Mutating an antibody Fv against a Bacillales pullulanase

A glutamate partway along a helix lay at the middle of this site, with further glutamates to one side and alanines and a phenylalanine to the other. The target was a pullulanase from Bacillales, or possibly one domain of it, and the binder was an antibody Fv. Every structure and outcome below was computed, so the statements about binding are a model's predictions and not measurements.

Target sequence: MEIKEVKVDKIKDPFGILSGQRYEFLLNVEVDEEDELFTPSGLYVRVVYAAAAEGSDSRIVTHEIRERGTDKVLDFELEEEELAEFAAFCSAHVAESDKK

Starting antibody: VH: DVQLQESGPSLVKPSQTLSLTCSVTGDPSKIRILSWIRKFPGNRLEYMGFVFSSGPTGYNPSLKSRISITRDTSKNQYYLDLNSVTTEDTATYYCANFHGVYWGQGTLVTVSA VL: DIVLTQSPATLSVTPGNSVSLSCRASQSVGNKLHWYQQKSHESPRLLIKYTNKLESGIPSRFSGSGSGTDFTLSINSVETEDFGMYFCQQFDPTRITFGGGTKLEIK

Folding the sequences together gives this model.
Amino acid sequence: MEIKEVKVDKIKDPFGILSGQRYEFLLNVEVDEEDELFTPSGLYVRVVYAAAAEGSDSRIVTHEIRERGTDKVLDFELEEEELAEFAAFCSAHVAESDKK
Amino acid sequence: DVQLQESGPSLVKPSQTLSLTCSVTGDPSKIRILSWIRKFPGNRLEYMGFVFSSGPTGYNPSLKSRISITRDTSKNQYYLDLNSVTTEDTATYYCANFHGVYWGQGTLVTVSA
Amino acid sequence: DIVLTQSPATLSVTPGNSVSLSCRASQSVGNKLHWYQQKSHESPRLLIKYTNKLESGIPSRFSGSGSGTDFTLSINSVETEDFGMYFCQQFDPTRITFGGGTKLEIK
Repeated sequence: MEIKEVKVDKIKDPFGILSGQRYEFLLNVEVDEEDELFTPSGLYVRVVYAAAAEGSDSRIVTHEIRERGTDKVLDFELEEEELAEFAAFCSAHVAESDKK
Repeated sequence: DVQLQESGPSLVKPSQTLSLTCSVTGDPSKIRILSWIRKFPGNRLEYMGFVFSSGPTGYNPSLKSRISITRDTSKNQYYLDLNSVTTEDTATYYCANFHGVYWGQGTLVTVSA
Repeated sequence: DIVLTQSPATLSVTPGNSVSLSCRASQSVGNKLHWYQQKSHESPRLLIKYTNKLESGIPSRFSGSGSGTDFTLSINSVETEDFGMYFCQQFDPTRITFGGGTKLEIK
């Protein structure tokens, strides 16, 4: 599963309930045509990423694999190795975004 | 399968830039994220940073001002540049895939006047 | 930074006996902890991923346990080829760190 395009937004926490900053990533992904996830309309992964804060680590809080166009949540989950790669991607992208 | 191999100079003078190459042979699709790790005298390991084959990087904050990790996907090569080296940068340098399954053999780099 | 403290620094064992190596994190890392072996003149070798998942090709005498901040690598019936350095690694993507290592040596 290869990440192609990214859209990121900060998640607002006006009441200060969350530890650290959270981000919503919408990641367009590409899979091999032989993959059972393959669909002609394409896929994206919605990731809620929590940046590291005092007392907590960086992590993917939740993720969903969705069909493009319909936004239908598919009944599949990323494997641990894929989650680690997506977490590394989110971390790298947050560092670049904060330079703005 | 996939094989990684580090190459570059074994001796670098202080204040110079240390430049290393990691060459990927076999199945390059097994490497989506390439990491650089170094081992100091005394057996301390330090994770230096990573680069996605698509370009995004993440660096150890302690090295952020001096480090650059790049790649040339057409050559299946990844590069480490560490600027302004001192004798404290003397170490064995490894490239590895992000998940730590594949490692190069390591190359000792000595920083000495 | 997440500091990983490995203990003991050196562990002497007679082959055939079992040992446990400790890795403690300064804050929770969930299950995101790997164990590596490094013998003299070799590159690190991944043994255990995600706390307790044995990497392909690693003998079943190796096992991992723990969660959060307290992790253990166990070796049942140590063999002569098991002597060397052992490192834990956590992989919080903001900072990936290694423990200081445990040297396993013949008693």

Numbering runs sequentially along each chain and follows no antibody scheme. At the start, that central glutamate, target Glu85, formed a salt bridge with heavy-chain Arg32 and a hydrogen bond with heavy-chain His99. Heavy-chain phenylalanines covered target Ala84, Ala88, Phe89 and Ala92, while light-chain Lys53 and Lys49 paired with target Glu80 and Glu81. Each step mutated the best design so far, called the parent sequence, and was compared with it.

Step 1 made heavy-chain Ser54→Ile in CDR-H2, where the serine had no steady contact with the target. Predicted binding was improved, and the variant became the parent sequence. The isoleucine packed against target Ile3 and Phe89. A nonpolar side chain probably suited this spot because it could cover hydrophobic surface, spanning a strand and the helix, that serine left open.

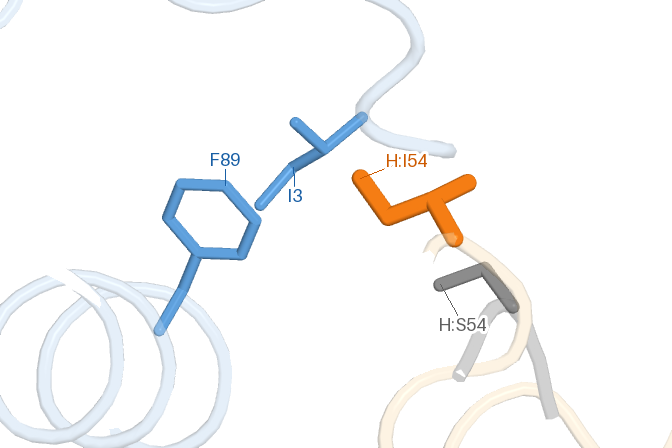
Heavy-chain Ser54→Ile beside target Ile3 and Phe89, with the old side chain gray, the new one orange and target residues blue. These views use one predicted model apiece and draw its polar contacts as dashes; the text counts only contacts that most of the models share.

Step 2 combined heavy-chain His99→Lys in CDR-H3 with light-chain Phe91→Leu in CDR-L3. The histidine had touched target Glu81 and hydrogen-bonded to Glu85, and the phenylalanine had rested on target Ala84. Predicted affinity decreased sharply, and both were discarded. The model could not place the antibody reliably. Lysine looks attractive beside glutamates, but its charge may not have made up for losing one or both rings.

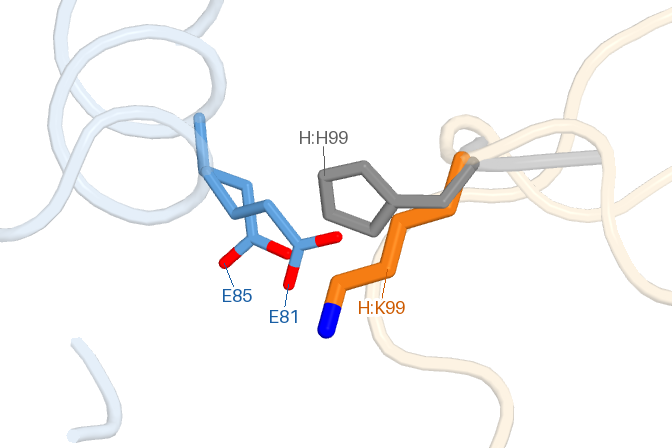
Heavy-chain His99→Lys with target Glu81 and Glu85.

Step 3 paired heavy-chain Gly58→Ile in CDR-H2 with light-chain Arg95→Leu in CDR-L3. The glycine had grazed target Ala92, and the arginine had formed a salt bridge with target Asp57. The variant was predicted to bind worse and was dropped. The isoleucine reached Ala92, but heavy-chain Phe50 lost its contact there, and the leucine found no steady partner. Either crowding or the lost charge pair could have been responsible.

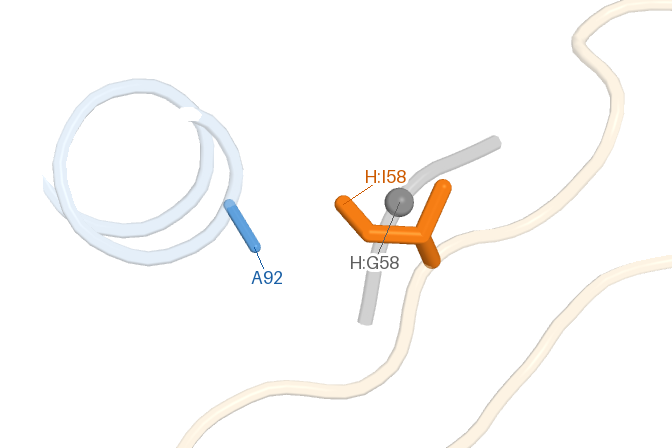
Heavy-chain Gly58→Ile with target Ala92.

Step 4 tried heavy-chain Thr57→Leu in CDR-H2 with light-chain Arg95→Lys. The threonine had hydrogen-bonded to target Glu96 through both side chain and backbone, and the arginine had paired with target Asp57. Predicted binding was reduced, so the parent sequence stayed. The leucine only brushed target Ala92 and Glu96, and the lysine, though still positive, did not keep the salt bridge. Polar contacts were lost at both positions, leaving the cause open.

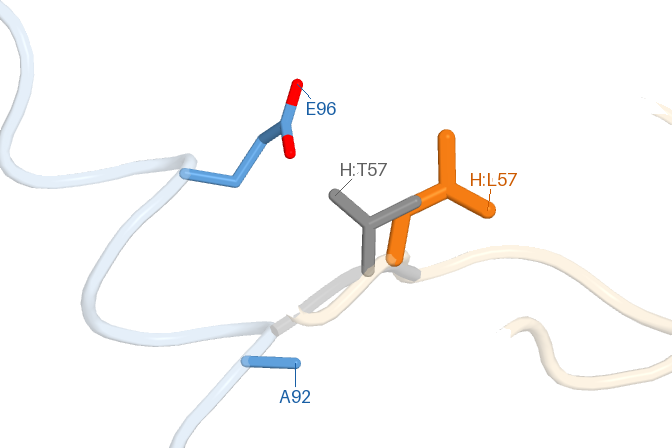
Heavy-chain Thr57→Leu with target Ala92 and Glu96.

Step 5 made heavy-chain Thr57→Val alone, replacing the hydroxyl that bonded to target Glu96 with a methyl group. This was predicted to be neutral and was not carried forward. The valine made only glancing contact with target Ala92 and Glu96, which suggested that the threonine's hydrogen bonds were worth little. Exposed hydrogen bonds often are, since water can replace them.

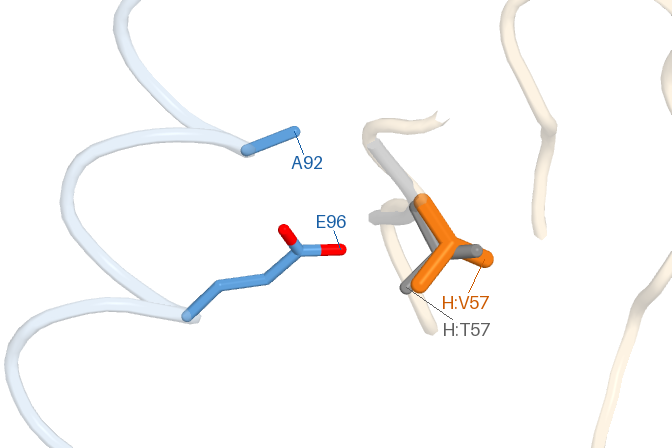
Heavy-chain Thr57→Val with target Ala92 and Glu96.

Step 6 made heavy-chain Phe98→Leu in CDR-H3, whose ring had lain across target Ala84, Glu85 and Ala88. The mutation was predicted to be strongly deleterious and was rejected. No dependable binding arrangement emerged. Alanines leave a shallow, open patch on a helix, and a broad ring probably covered it in a way that the smaller, branched leucine could not.

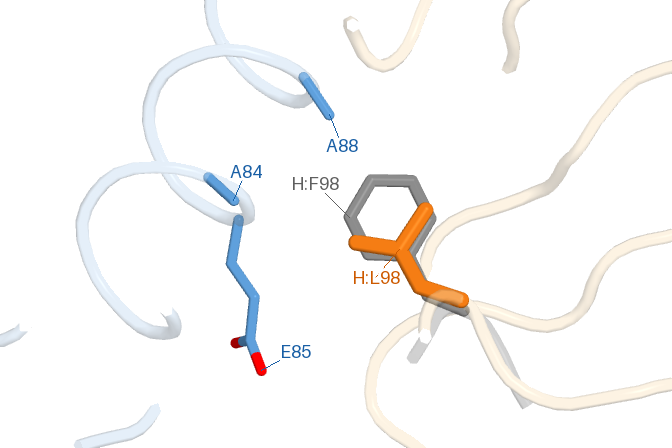
Heavy-chain Phe98→Leu with target Ala84, Glu85 and Ala88, shown in a superposition of variant and parent.

Step 7 introduced heavy-chain Ile33→Gln in CDR-H1, where the isoleucine had packed against target Glu85. Predicted affinity fell steeply, and the isoleucine was restored. The antibody docked differently, with a backbone hydrogen bond from the new residue to target Glu36. A glutamate has a nonpolar stem as well as a charged tip, and the original arrangement may have relied on a compact hydrophobic neighbor for that stem.

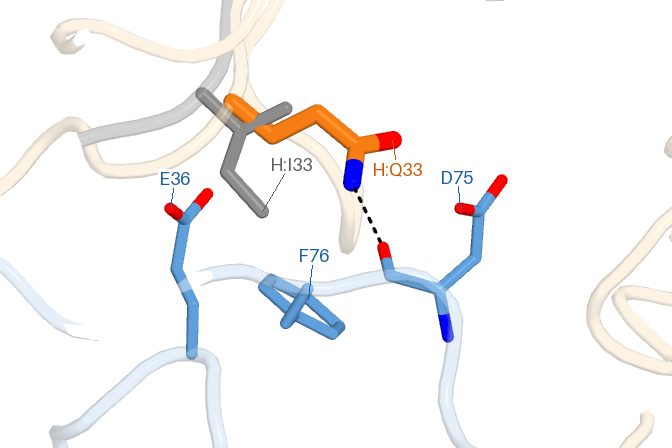
Heavy-chain Ile33→Gln with target Glu36, Asp75 and Phe76, shown in a superposition of parent and variant.

Step 8 joined heavy-chain Arg32→Asn in CDR-H1 to heavy-chain Ile54→Trp. The arginine had touched target Glu2 and formed the salt bridge with Glu85, while the isoleucine had covered target Ile3 and Phe89. The pair was predicted to be deleterious and was set aside. The asparagine hydrogen-bonded to Glu85 without the charge pairing. The tryptophan lay against Glu2 and Ile3, bonding to the latter's backbone, but missed Phe89. Either loss could have mattered.

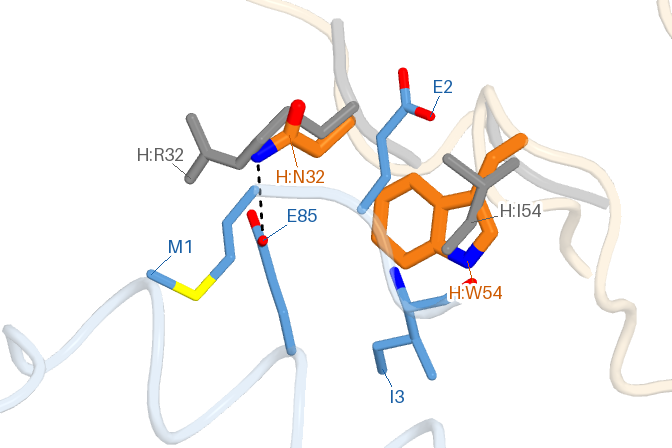
Heavy-chain Ile54→Trp and Arg32→Asn with target Met1, Glu2, Ile3 and Glu85, shown in a superposition of parent and variant.

Step 9 combined heavy-chain Thr57→Ala with light-chain Tyr50→Phe in CDR-L2. The threonine had bonded to target Glu96, and the tyrosine had packed on target Glu80 and Glu81 while bonding to the Glu80 backbone. Predicted affinity increased, and both mutations entered the parent sequence. The alanine kept the backbone bond to Glu96, and the phenylalanine kept the ring packing. Both hydroxyls thus seemed dispensable, although the contacts did not explain the gain. Light-chain Arg95 also lost its salt bridge to target Asp57, so that pair was probably not essential either.

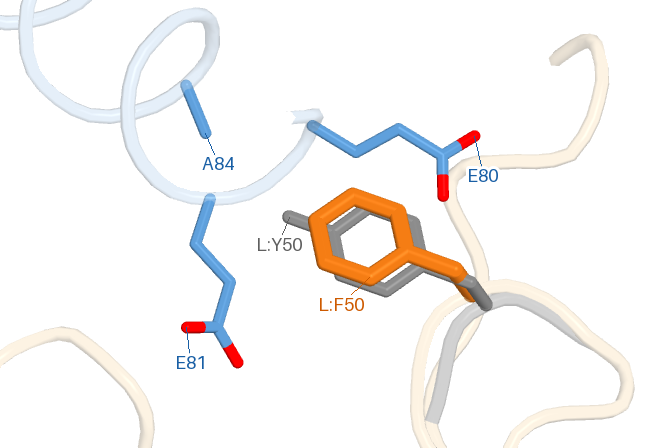
Light-chain Tyr50→Phe with target Glu80, Glu81 and Ala84.

Step 10 made heavy-chain Ile33→Val and heavy-chain Pro56→Ile, the latter in CDR-H2. The isoleucine had rested on target Glu85, and the proline on target Phe89 and Ala92. This variant was predicted to bind better and became the parent sequence. The valine still packed on Glu85, while the new isoleucine kept the proline's partners and added target His93. Nearby, heavy-chain Phe52, Ser53 and Ile54 gained contacts with target Ile3, Glu2 and Lys4, respectively. Fuller coverage by CDR-H2 was a plausible reason, though neither mutation was tested alone.

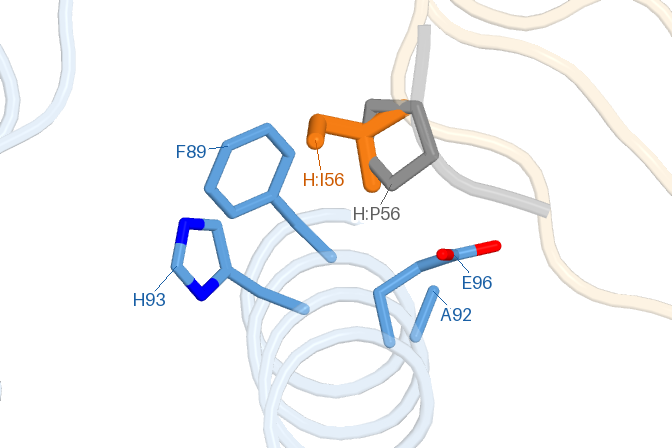
Heavy-chain Pro56→Ile with target Phe89, Ala92, His93 and Glu96.

Step 11 made heavy-chain Phe50→Lys in CDR-H2, where the ring had covered target Ala88 and Ala92. Predicted binding was greatly reduced, and the mutation was dropped. The antibody moved to another pose, with the lysine paired to target Asp75. Alanines offer a charge nothing to pair with, so the lysine was probably a poor match for the original patch.

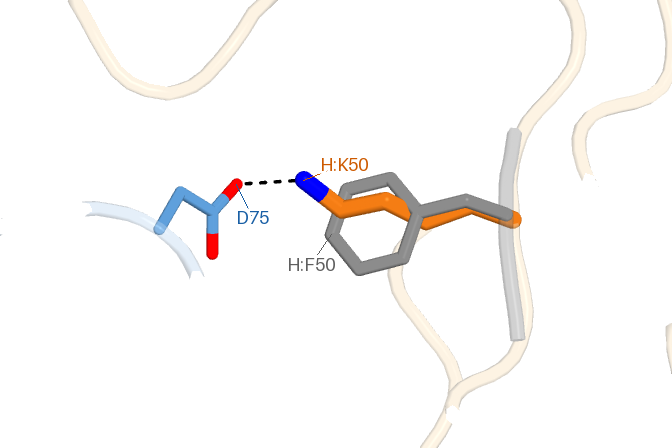
Heavy-chain Phe50→Lys with target Asp75, shown in a superposition of parent and variant.

Step 12 tried heavy-chain Phe50→Met with light-chain Phe50→Pro. The heavy-chain ring had touched target Ala88 and Ala92, and the light-chain ring target Glu80 and Glu81. Predicted affinity decreased, and neither was kept. The methionine held only Ala88 and the proline only Glu80. Each replacement covered less of the helix, which likely contributed, though their shares could not be separated.

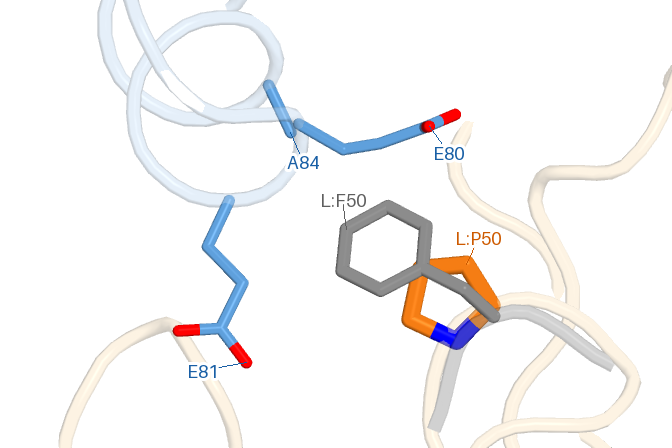
Light-chain Phe50→Pro with target Glu80, Glu81 and Ala84.

Step 13 enlarged a CDR-H2 ring with heavy-chain Phe52→Trp. The phenylalanine had sat among target Ile3, Glu85 and Phe89. The variant was predicted to bind worse, leaving the parent sequence in place. The tryptophan kept those partners and added target Phe86, so the contacts alone did not account for the result. Its bulk may have fitted awkwardly in a space that phenylalanine already filled.

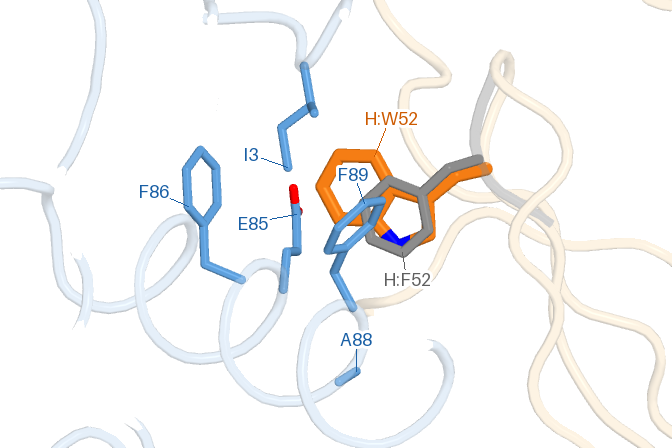
Heavy-chain Phe52→Trp with target Ile3, Glu85, Phe86, Ala88 and Phe89.

Step 14 paired heavy-chain Phe98→Pro with light-chain Pro93→Asn in CDR-L3. The phenylalanine had covered target Ala84, Glu85 and Ala88, while the proline had touched target Ala87 and made a backbone hydrogen bond to Ser91. Predicted binding was severely reduced, and both were discarded. The model found no convincing pose. In light of step 6, losing the heavy-chain ring could have been enough, so little could be concluded about the asparagine.

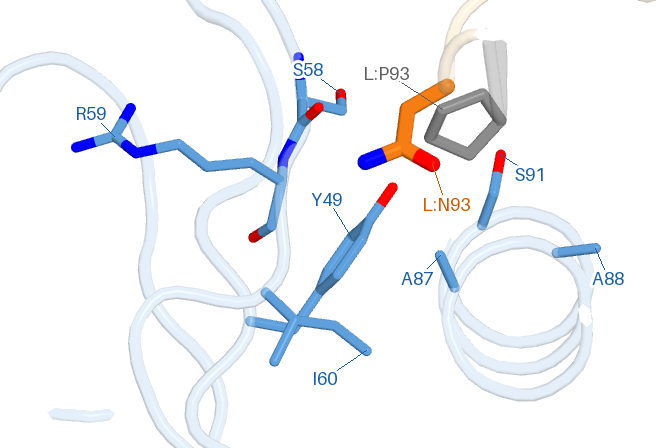
Light-chain Pro93→Asn with target Tyr49, Ser58, Arg59, Ile60, Ala87, Ala88 and Ser91, shown in a superposition of variant and parent.

Step 15 combined heavy-chain Ile54→Tyr with light-chain Phe91→Asp. The isoleucine had packed on target Ile3, Lys4 and Phe89, and the phenylalanine on target Ala84. A large decrease in affinity was predicted, and the pair was rejected. The tyrosine kept Ile3 and Phe89 but lost Lys4, while the aspartate hardly reached Ala84. Trading a ring for a negative charge beside an acidic helix was a likely cost, though the tyrosine may have contributed.

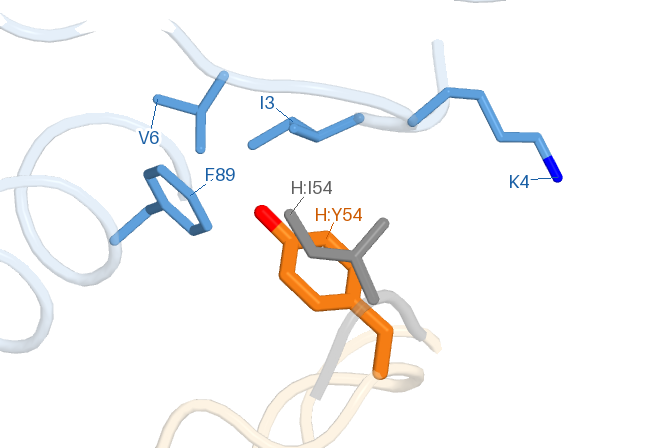
Heavy-chain Ile54→Tyr with target Ile3, Lys4, Val6 and Phe89.

Step 16 made heavy-chain Phe50→Tyr together with heavy-chain Phe98→Pro. The former ring had rested on target Ala88 and Ala92, the latter on target Ala84, Glu85 and Ala88. The variant was predicted to bind far worse and was dropped. It could not be placed with confidence, like every other variant lacking heavy-chain Phe98, so the effect of the tyrosine remained unknown.

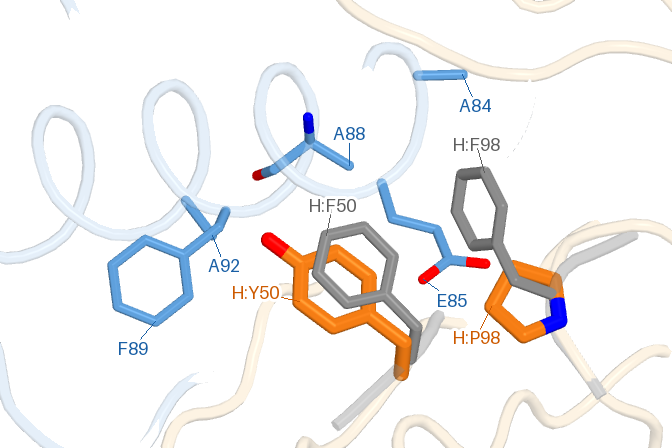
Heavy-chain Phe98→Pro and Phe50→Tyr with target Ala84, Glu85, Ala88, Phe89 and Ala92, shown in a superposition of variant and parent.

Step 17 introduced heavy-chain Ile56→Arg, at the residue packing on target Phe89, Ala92 and His93. This was predicted to be highly deleterious and was not retained. The antibody shifted to a different pose, where the arginine formed salt bridges with target Asp75 and Glu77. As in step 11, a positive charge probably fitted the largely nonpolar patch badly and found acidic partners elsewhere.

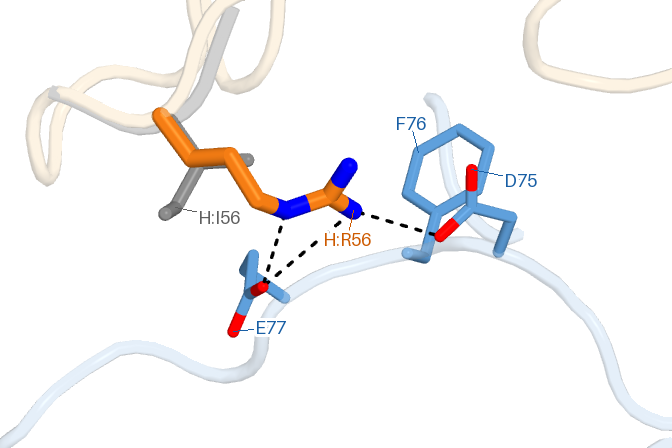
Heavy-chain Ile56→Arg with target Asp75, Phe76 and Glu77, shown in a superposition of parent and variant.

Step 18 made light-chain Pro93→Ala, replacing the residue that touched target Ala87 and bonded through its backbone to Ser91. Predicted binding was essentially unchanged, and the proline stayed. The alanine only skimmed target Tyr49, Ala87, Ala88 and Ser91, suggesting that close contact at this position contributed little.

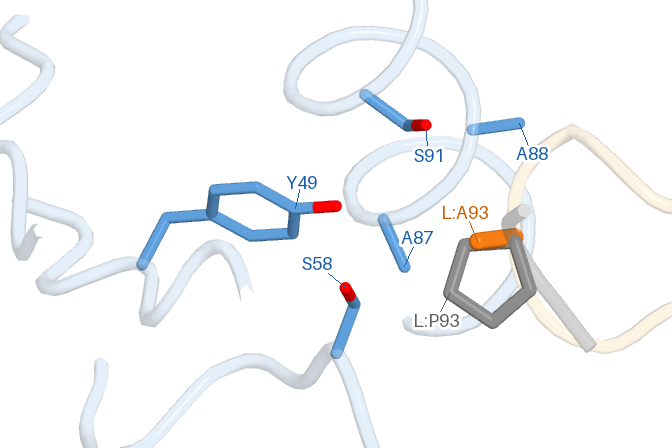
Light-chain Pro93→Ala with target Tyr49, Ser58, Ala87, Ala88 and Ser91.

The best design was the one from step 10, carrying heavy-chain Ile33→Val, Ser54→Ile, Pro56→Ile and Thr57→Ala, plus light-chain Tyr50→Phe. It was predicted to bind far better than the starting antibody, with a confidently modelled interface.

Final antibody: VH: DVQLQESGPSLVKPSQTLSLTCSVTGDPSKIRVLSWIRKFPGNRLEYMGFVFSIGIAGYNPSLKSRISITRDTSKNQYYLDLNSVTTEDTATYYCANFHGVYWGQGTLVTVSA VL: DIVLTQSPATLSVTPGNSVSLSCRASQSVGNKLHWYQQKSHESPRLLIKFTNKLESGIPSRFSGSGSGTDFTLSINSVETEDFGMYFCQQFDPTRITFGGGTKLEIK

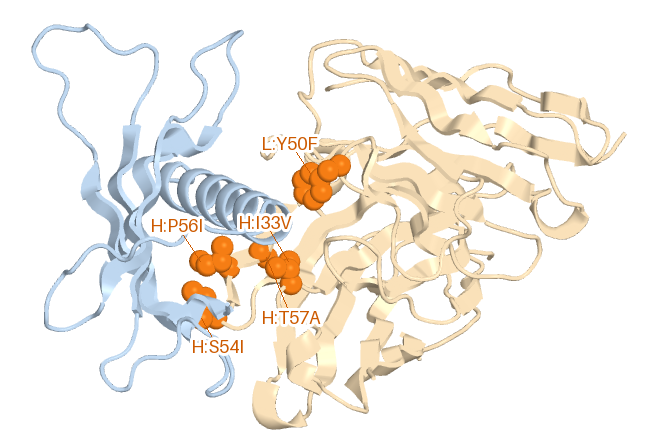
The whole final complex, with the target pale blue, the antibody pale orange and side chains that differ from the start as orange spheres.

Taken together, the predictions favored flat rings over the target's helical alanines. The clearest case was heavy-chain Phe98 on target Ala84, Glu85 and Ala88, followed by heavy-chain Phe50 on target Ala88 and Ala92. Light-chain Phe91 on target Ala84 also seemed worth keeping, though it was never changed alone. Around target Ile3 and Phe89, the preference was for moderately sized hydrophobic side chains: phenylalanine at heavy-chain 52 and isoleucine at heavy-chain 54 and 56.

At the acidic end of the helix, the favored design offered both packing and polar partners. Target Glu85 had a small branched hydrophobe at heavy-chain 33, with heavy-chain Arg32 and His99 alongside. Target Glu80 and Glu81 had a ring at light-chain 50 and salt bridges from light-chain Lys53 and Lys49, which were never varied. Heavy-chain 57 and light-chain 93 appeared more forgiving.

The predictions argued against removing the central rings, enlarging heavy-chain 52 to tryptophan, making heavy-chain 33 polar, or putting positive charge at heavy-chain 50 or 56. On this acidic target, they favored keeping charged side chains beside the glutamates and covering the nonpolar face of the helix with well-fitted hydrophobic ones.